Antibody variants against a DUF559 domain-containing protein

The target is a DUF559 domain-containing protein: MRANRRKNTGPEITLRRALREAGLSGYRLQWKVPGRPDIAYPGRKVAIFVNGCFWHMCPRCNLPLPRSNQDYWIPKLRRNKERDSEKREALEETGWTVITVWECEIRTEIEAVVGRIAHELDGRSKEL

The starting antibody Fv, with its heavy and light chains each numbered sequentially, is: VH: QVQLVQSGAEVKKPGASVKVSCKGSGYRFRVHSMHWVRQAPGQRLEWIGEIRILIDETKYNQKFKGRVTLTVDISASTAYMELSSLRSEDTAVYYCARLSYKLSSAFDIWGQGTLVTVSS VL: DVVMTQSPLSLPVTPGEPASISCRSSQSLLYSDGNNRLNWYLQKPGQSPQLLIYGASNRASGVPDRFSGSGSGTDFTLKISRVEAEDVGVYYCMQTLHSPLTFGQGTKVEIK

Predicted complex (target, then binder):
């Protein structure tokens, strides 16, 4: 049972819709590479992770730790952050560009998110 | 090249309206917000408003709300600013500018400007 | 509205000498991503503004390294290490964090 992450969350759906509106609909979901990115463009080796701000300790939100049950939460949140770094490193070693997108960014700055993704895709299309 | 090309100078009488166009080329038009700025002779730059093209949302400087309408024609990659009920103090050069999210929300590309003169 | 205050408003310089322009914001411009939403523009005579510095301290593409920006929060500085004749014009700081977006009054740099 996965305790802290689900596919097709509200933020993921919002991002995918915005990518389609921007003409970037050629992505794949659940692509089999290290870390299983939420959205992948395999031909250009661009991997996108949609991270929940609480579960992945978003540096932008800086959310407080839960006040109760900290013996459970602190190790779990720290491990998630470590896994994010491990996933990024594994992908980068094989030539992938890794983009982390926070749900707060999707909620408040969706154009910036889409623009970052478009920029990476446009830069890599010349290699194909 | 990335560029913004604006419509030509206009001379208007008080009470009229003006509609300035701004055609973007060389970039993904939808993924950048478009901003409008004016500069009266000898004065500082003044922000008029923005249109967030991807999500079709506008935001106006309160000073102009009710007289300004920002629109886009996505198929033509063209933004429009319409200013109504013109007064002599609306005489200015009007600029469109693209906001770059990559550059920390700076305006990285500006149109050449459109002089609007309001005189009786 | 966030007030942007530049100093000085007029800055006559001798070519080859340094120049420094101050910009103060009535509210913090530090965004949650750790970057300041403070930008510097040069408007040369008869031209549109052109971006010099974004995020308080980053030079835009093609901007000579004699231009530098610094500061955080409410206090920012643009420096030109050695002014050249082509640097004349009006320099503006602008904030893009708070709506409405606002510019400083401008600093007119001219050769004396």
């Amino acid at each position: 049972m996965r305790a802290n992450r689900r596919k097709n969350t509200g933020p993921e759906i919002t991002l995918r819709r915005a990518l389609r509106e921007a003409g970037l609909s050629g992505y794949r979901l659940q692509w089999k590479v290290p870390g299983r990115p939420d959205i992948a463009y395999p031909g250009r080796k661009v991997a996108i992770f949609v991270n929940g701000c609480f579960w992945h300790m978003c540096p932008r939100c800086n959310l407080p730790l839960p006040r109760s049950n900290q013996d459970y939460w602190i190790p779990k949140l720290r491990r998630n952050k470590e896994r994010d770094s491990e996933k990024r490193e594994a992908l980068e070693e094989t030539g992938w560009t890794v983009i982390t997108v926070w749900e707060c960014e999707i909620r408040t700055e969706i154009e910036a998110v889409v623009g970052r993704i478009a920029h990476e895709l446009d830069g890599r299309s010349k290699e194909l | 090249q990335v560029q913004l090309v604006q419509s030509g100078a206009e001379v208007k009488k008080p009470g009229a309206s003006v509609k300035v166009s701004c055609k973007g080329s060389g970039y993904r038009f939808r993924v950048h917000s478009m901003h409008w700025v004016r500069q009266a002779p000898g004065q500082r730059l003044e922000w008029i408003g923005e249109i967030r093209i991807l999500i079709d949302e506008t935001k106006y400087n309160q000073k102009f709300k009710g007289r300004v309408t920002l629109t886009v024609d996505i198929s033509a990659s063209t933004a429009y600013m319409e200013l109504s009920s013109l007064r002599s103090e609306d005489t200015a050069v009007y600029y469109c500018a693209r906001l770059s999210y990559k550059l920390s929300s700076a305006f990285d590309i500006w149109g050449q400007g459109t002089l609007v003169t309001v005189s009786s | 509205d966030v007030v942007m205050t530049q100093s000085p408003l007029s800055l006559p310089v001798t070519p080859g000498e340094p120049a420094s322009i101050s910009c103060r914001s009535s509210q913090s411009l530090l965004y949650s991503d750790g970057n300041n939403r403070l930008n510097w523009y040069l408007q040369k005579p008869g031209q549109s503004p052109q971006l010099l510095i974004y995020g308080a301290s980053n030079r835009a593409s093609g901007v000579p390294d004699r231009f530098s920006g610094s500061g955080s929060g409410t206090d920012f500085t643009l420096k030109i290490s050695r002014v050249e004749a082509e640097d004349v014009g009006v320099y503006y700081c602008m904030q893009t964090l708070h709506s409405p977006l606002t510019f400083g009054q401008g600093t007119k740099v001219e050769i004396k």

All structures and changes in binding described here are computed predictions, and none has been confirmed by measurement.

Light Ser32, in CDR-L1, only grazes target Pro59 and Arg60. Is binding preserved, improved or reduced following light S32N?

Prediction: improved. Light Asn32 hydrogen-bonds to target Arg60 and rests against it, probably because the amide reaches farther than serine's hydroxyl. This variant becomes the incumbent, the design on which further swaps are made until another beats it.

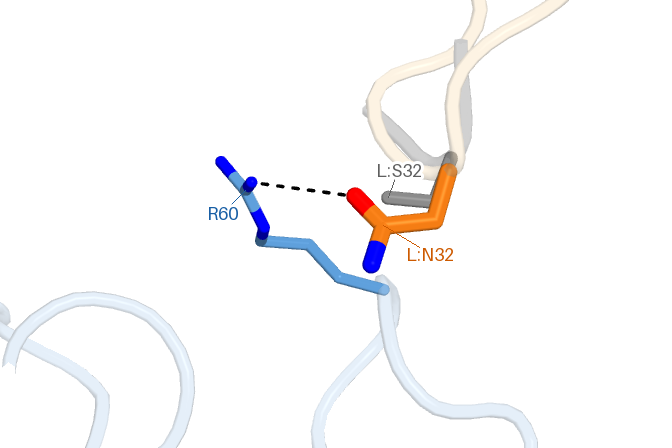
Light S32N beside target Arg60, with the old side chain gray, the new one orange and the target blue. Here and below, any dashes link polar atoms that lie close in one sampled model; the description keeps to bonds found in a majority of the models.

Heavy Arg52, in CDR-H2, lies against target Glu111 and forms a salt bridge with it. Does heavy R52S reduce affinity?

Prediction: yes, sharply. The model finds no reliable bound arrangement. Serine is short and neutral, so loss of the salt bridge is a likely cause.

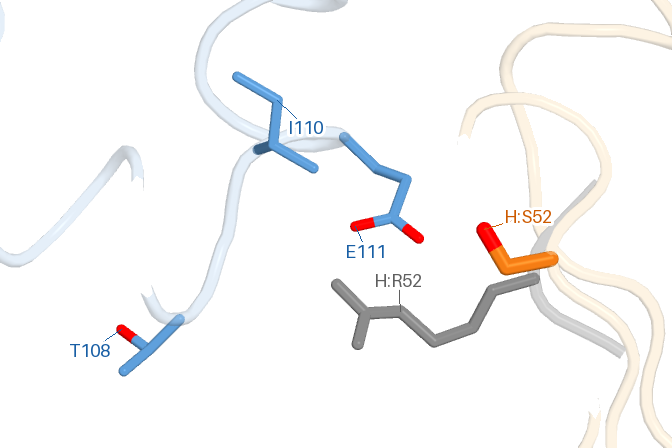
Heavy R52S, overlaid on the incumbent's pose, with target Thr108, Ile110 and Glu111.

Heavy Arg28, in CDR-H1, touches target Ala118 and forms a salt bridge with target Asp122, while heavy Arg52 pairs with target Glu111. Would skipping heavy R28L plus R52G mean missing a better binder?

Prediction: no, binding declines steeply. The variant cannot be placed with confidence. Both swaps remove a positive charge facing an acid, but their effects cannot be separated here.

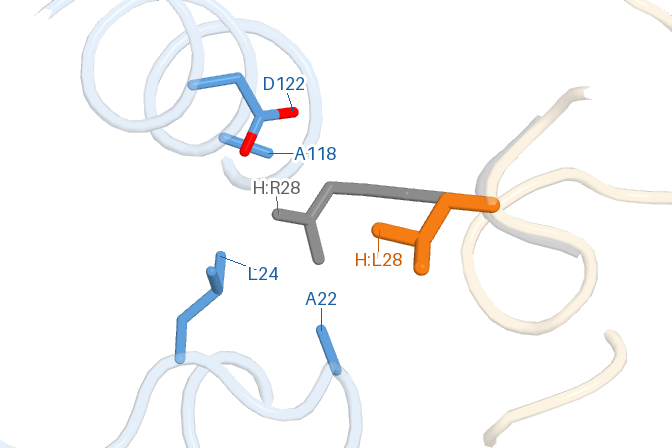
Heavy R28L, overlaid on the incumbent's pose, with target Ala118 and Asp122.

Now take heavy Arg28 alone, with its contacts to target Ala118 and Asp122. True or false: heavy R28N binds less tightly than the incumbent.

Prediction: true, it binds less tightly. Heavy Asn28 makes no lasting contact, although heavy Leu54 picks up target Ala18. Asparagine presumably lacks the reach and charge to hold target Asp122.

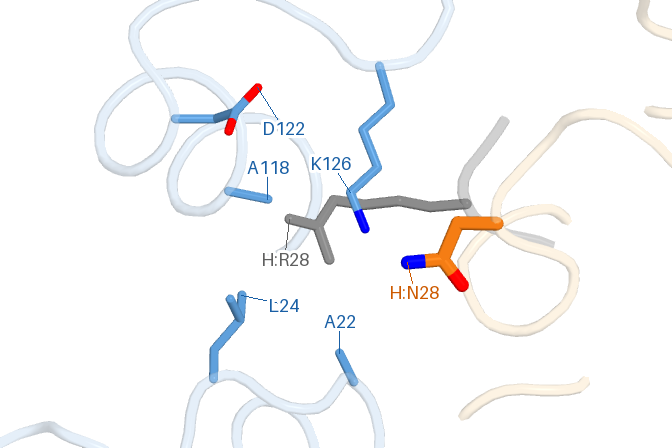
Heavy R28N with target Ala22, Leu24, Ala118 and Asp122.

Heavy R28L plus R52N replaces the arginines paired with target Asp122 and Glu111. Will these swaps let the antibody engage more strongly?

Prediction: no, far less strongly. No dependable pose emerges. Neither leucine nor asparagine can form a salt bridge, which may explain the loss, though we cannot divide the blame.

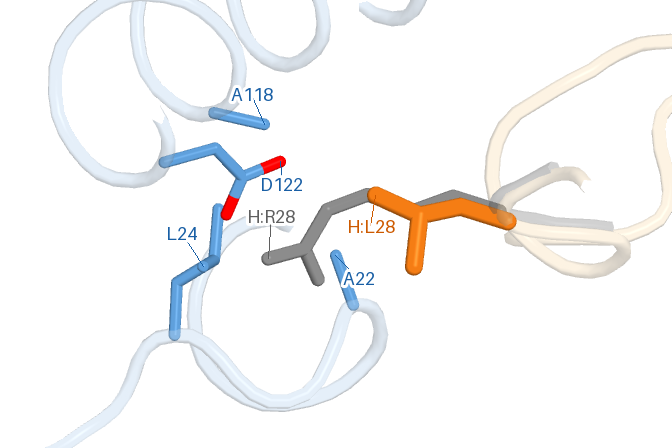
Heavy R28L, overlaid on the incumbent's pose, with target Ala22, Leu24, Ala118 and Asp122.

Heavy Arg30, in CDR-H1, lies along target Glu21, forming a salt bridge to its side chain and a hydrogen bond to its backbone. Does heavy R30H preserve, improve or reduce binding?

Prediction: binding is greatly reduced. The new contacts are uncertain. Histidine is shorter and mostly neutral, so it probably cannot maintain the charge pair.

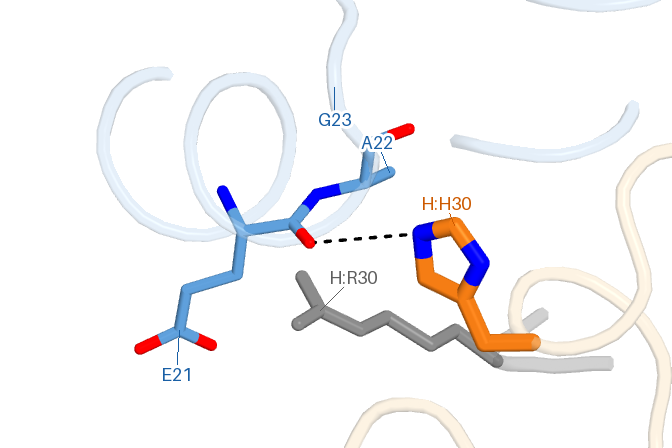
Heavy R30H with target Glu21, Ala22 and Gly23.

Return to heavy Arg52 and its salt bridge with target Glu111. Does heavy R52Y lower affinity?

Prediction: yes, by a wide margin. The model settles on no clear complex. Large tyrosine fares poorly just as small serine does, suggesting that bulk cannot stand in for positive charge.

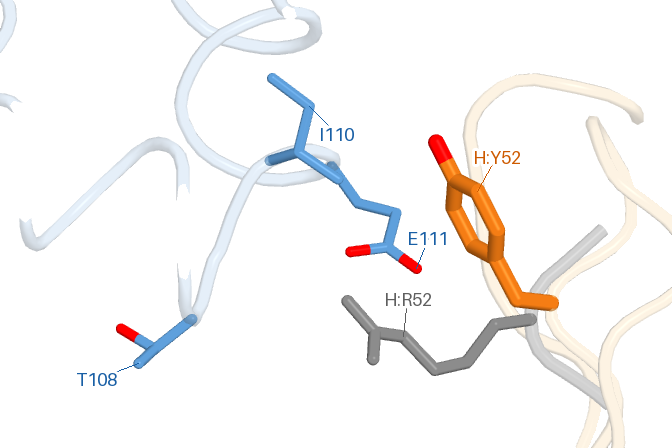
Heavy R52Y, overlaid on the incumbent's pose, with target Thr108, Ile110 and Glu111.

Heavy Leu54, in CDR-H2, nestles among the target's helical residues Glu21, Ala22, Glu111 and Val114. Would leaving out heavy L54M cost us a better binder?

Prediction: no, binding declines. Heavy Met54 keeps target Glu111 and Val114 but trades Glu21 and Ala22 for Ala18 and Ile110, and light Tyr31 stops packing against target Glu109. The flexible, unbranched methionine seems to fit this patch less well.

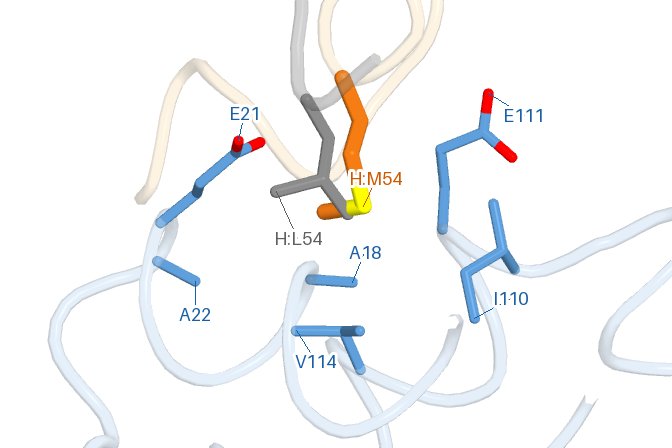
Heavy L54M with target Ala18, Glu21, Ala22, Ile110, Glu111 and Val114.

Light Asn32 touches target Arg60 and hydrogen-bonds to it. True or false: light N32L binds less tightly than the incumbent.

Prediction: true, much less tightly. There is no trustworthy pose to inspect. Leucine is close to asparagine in size, but its side chain cannot hydrogen-bond, so polarity probably matters here. The incumbent still carries only light S32N.

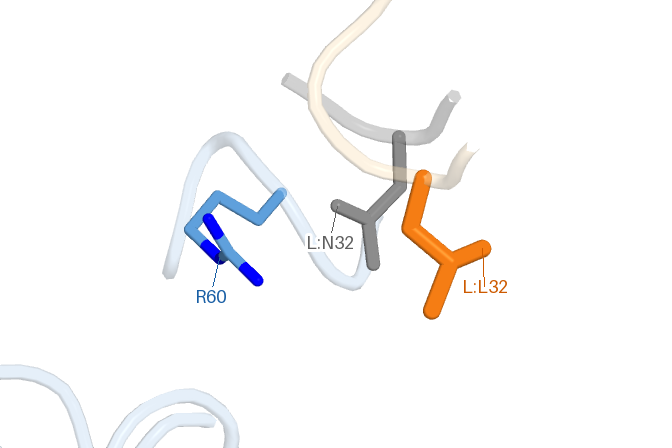
Light N32L with target Arg60.

Heavy R52K puts lysine in place of the arginine that pairs with target Glu111. Will the antibody engage more strongly?

Prediction: yes, more strongly. Heavy Lys52 retains both the packing and the salt bridge. Elsewhere, heavy Arg28 leaves target Ala118 for Leu24 and a hydrogen bond to the backbone of Ala22, which heavy Val31 now also touches. Keeping the charge on a slimmer side chain may let the heavy chain settle better. The swap joins the incumbent.

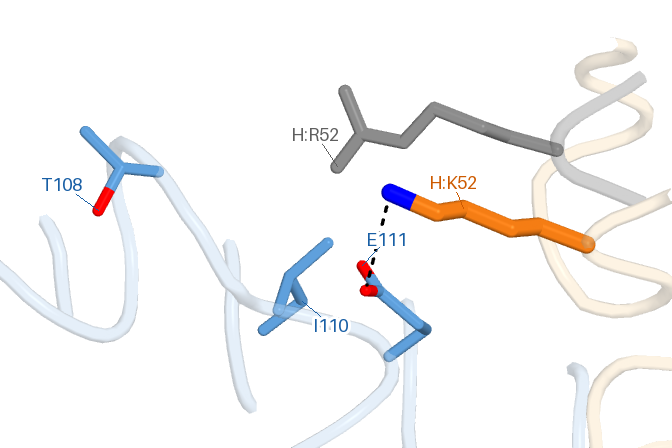
Heavy R52K with target Thr108, Ile110 and Glu111.

In this incumbent, heavy Arg30 makes only a hydrogen bond to the backbone of target Glu21. Is binding preserved, improved or reduced by heavy R30H in this setting?

Prediction: reduced. Heavy His30 keeps that bond and touches target Ala22, while heavy Leu54 loses target Glu21. A positive charge near this glutamate may help even without a direct salt bridge.

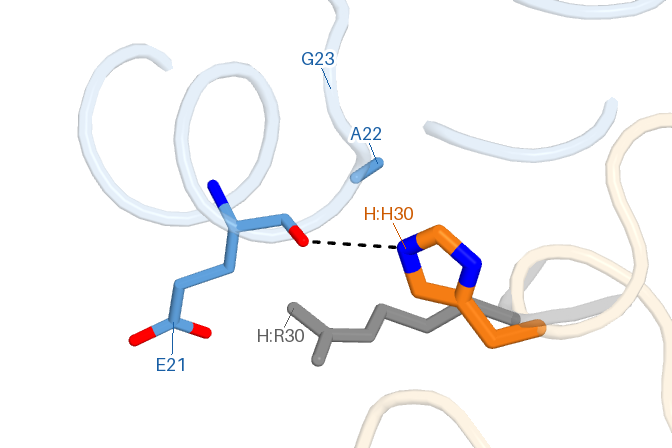
Heavy R30H beside target Glu21, Ala22 and Gly23.

Heavy Arg30 bonds to the backbone of target Glu21, and heavy Ser100, in CDR-H3, has no consistent target contact. Does heavy R30K plus S100E reduce affinity?

Prediction: no, it raises it greatly. Heavy Lys30 keeps the backbone bond and packs against target Glu21, while heavy Glu100 reaches target His119. Heavy Arg28 adds a hydrogen bond to the backbone of target Gly23, heavy Ile55 meets target Glu111, and heavy Tyr101 meets target Gly115. The fit appears closer across the heavy loops, but neither swap can be credited alone. Both enter the incumbent.

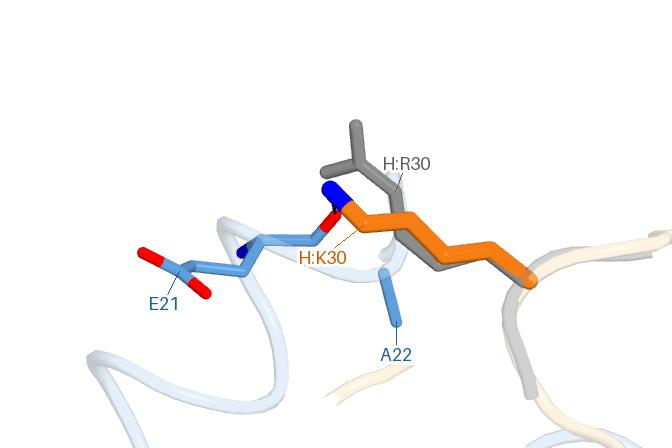
Heavy R30K with target Glu21 and Ala22.

Heavy Tyr101, in CDR-H3, covers target Glu111, Ala112 and Gly115 along a helix. Would passing over heavy Y101L mean missing a better binder?

Prediction: no, binding falls sharply. The variant's placement is unresolved. Alanine and glycine leave a shallow surface on the helix, which probably suits a broad ring better than leucine.

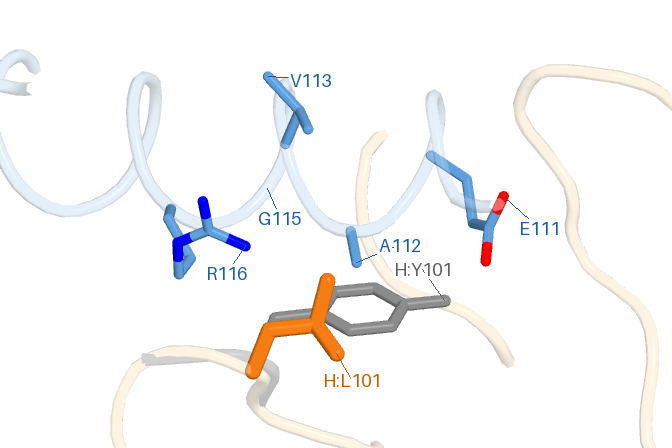
Heavy Y101L, overlaid on the incumbent's pose, with target Glu111, Ala112 and Gly115.

Its neighbor, heavy Lys102, rests on target His119 and Glu120 and forms a salt bridge with the latter. True or false: heavy K102R binds less tightly than the incumbent.

Prediction: true, it binds less tightly. Heavy Arg102 touches target Arg116 and His119 and hydrogen-bonds to the histidine, but the salt bridge is gone. Heavy Arg28 also loses its hold on target Ala22, Gly23 and Leu24. Since the charge is unchanged, geometry is the likely cause.

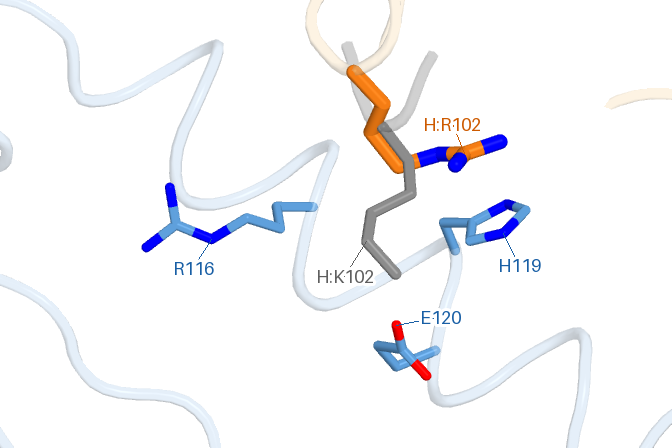
Heavy K102R with target Arg116, His119 and Glu120.

Heavy Arg28 bonds to the target backbone at Ala22 and Gly23, touches Leu24 and pairs with Asp122. Heavy Ile55, in CDR-H2, leans on target Glu111. Will heavy R28Y plus I55L make the antibody engage more strongly?

Prediction: no, far less strongly. No convincing complex emerges. Losing the arginine is a plausible cause, given heavy R28N, but heavy I55L is not tested alone and may contribute.

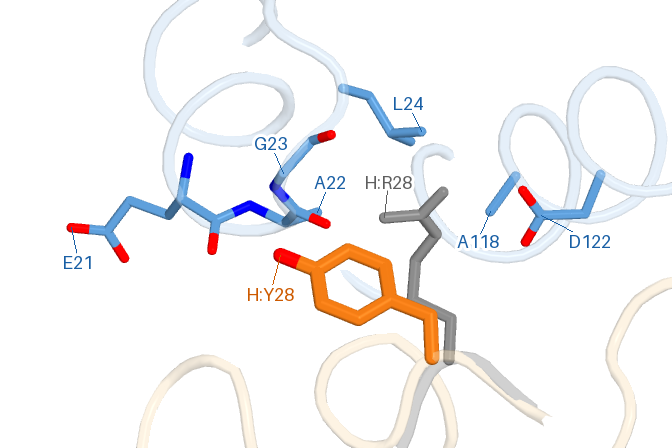
Heavy R28Y, overlaid on the incumbent's pose, with target Ala22, Gly23, Leu24 and Asp122.

Heavy Leu54 still sits among target Glu21, Ala22, Glu111 and Val114. Is binding preserved, improved or reduced following heavy L54I?

Prediction: greatly reduced. The contacts are too uncertain to explain it. Isoleucine matches leucine in size but branches nearer the backbone, which may fit this site poorly.

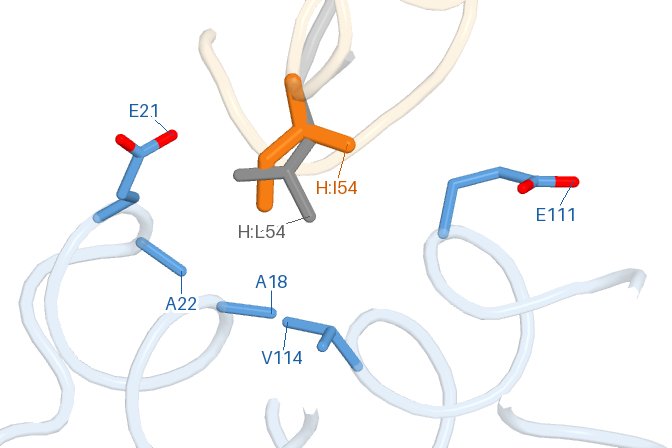
Heavy L54I, overlaid on the incumbent's pose, with target Glu21, Ala22, Glu111 and Val114.

Heavy R28N plus L54A changes both the arginine paired with target Asp122 and the leucine set among target Glu21, Ala22, Glu111 and Val114. Does it reduce affinity?

Prediction: yes, severely. The model offers no reliable pose. Asparagine probably gives up the salt bridge and alanine much of the packing, though their shares are unknown.

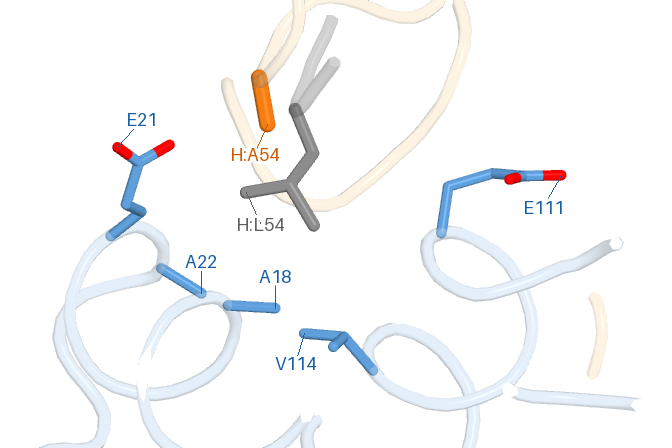
Heavy L54A, overlaid on the incumbent's pose, with target Glu21, Ala22, Glu111 and Val114.

The best design of the series carries light S32N with heavy R30K, R52K and S100E, and is predicted to bind far better than the start: VH: QVQLVQSGAEVKKPGASVKVSCKGSGYRFKVHSMHWVRQAPGQRLEWIGEIKILIDETKYNQKFKGRVTLTVDISASTAYMELSSLRSEDTAVYYCARLEYKLSSAFDIWGQGTLVTVSS VL: DVVMTQSPLSLPVTPGEPASISCRSSQSLLYNDGNNRLNWYLQKPGQSPQLLIYGASNRASGVPDRFSGSGSGTDFTLKISRVEAEDVGVYYCMQTLHSPLTFGQGTKVEIK

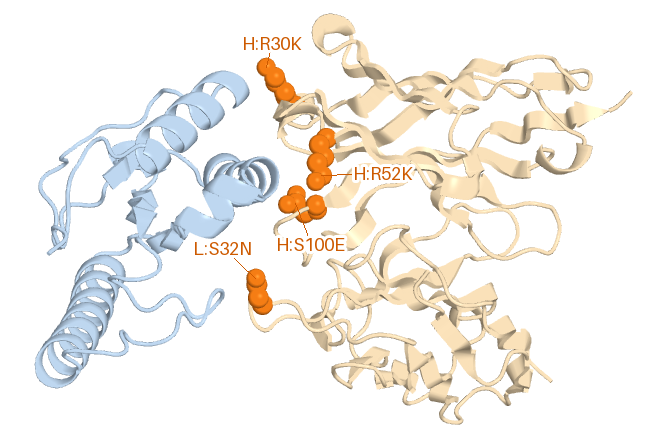
The whole final complex, with the target pale blue, the antibody pale orange and side chains that differ from the start as orange spheres.

What, then, does this target want? The predictions favor positive side chains facing its acidic residues: heavy Arg28 at target Asp122 and the nearby backbone, heavy Lys52 at target Glu111, and heavy Lys102 at target Glu120. At the latter two positions, lysine outranks arginine. They also favor heavy Lys30 at target Glu21 together with heavy Glu100 at target His119, a benefit seen only as a pair.

Among these charges, the predictions favor leucine at heavy 54 against the target's helices, an aromatic ring at heavy 101 over target Ala112 and Gly115, and a hydrogen-bonding amide at light 32 for target Arg60, next to light Tyr31 on target Glu109. They argue against removing the positive charge at heavy 28, 30 or 52, putting leucine at light 32 or heavy 101, and assuming that a similar side chain will do, since even methionine and isoleucine at heavy 54 weaken computed binding.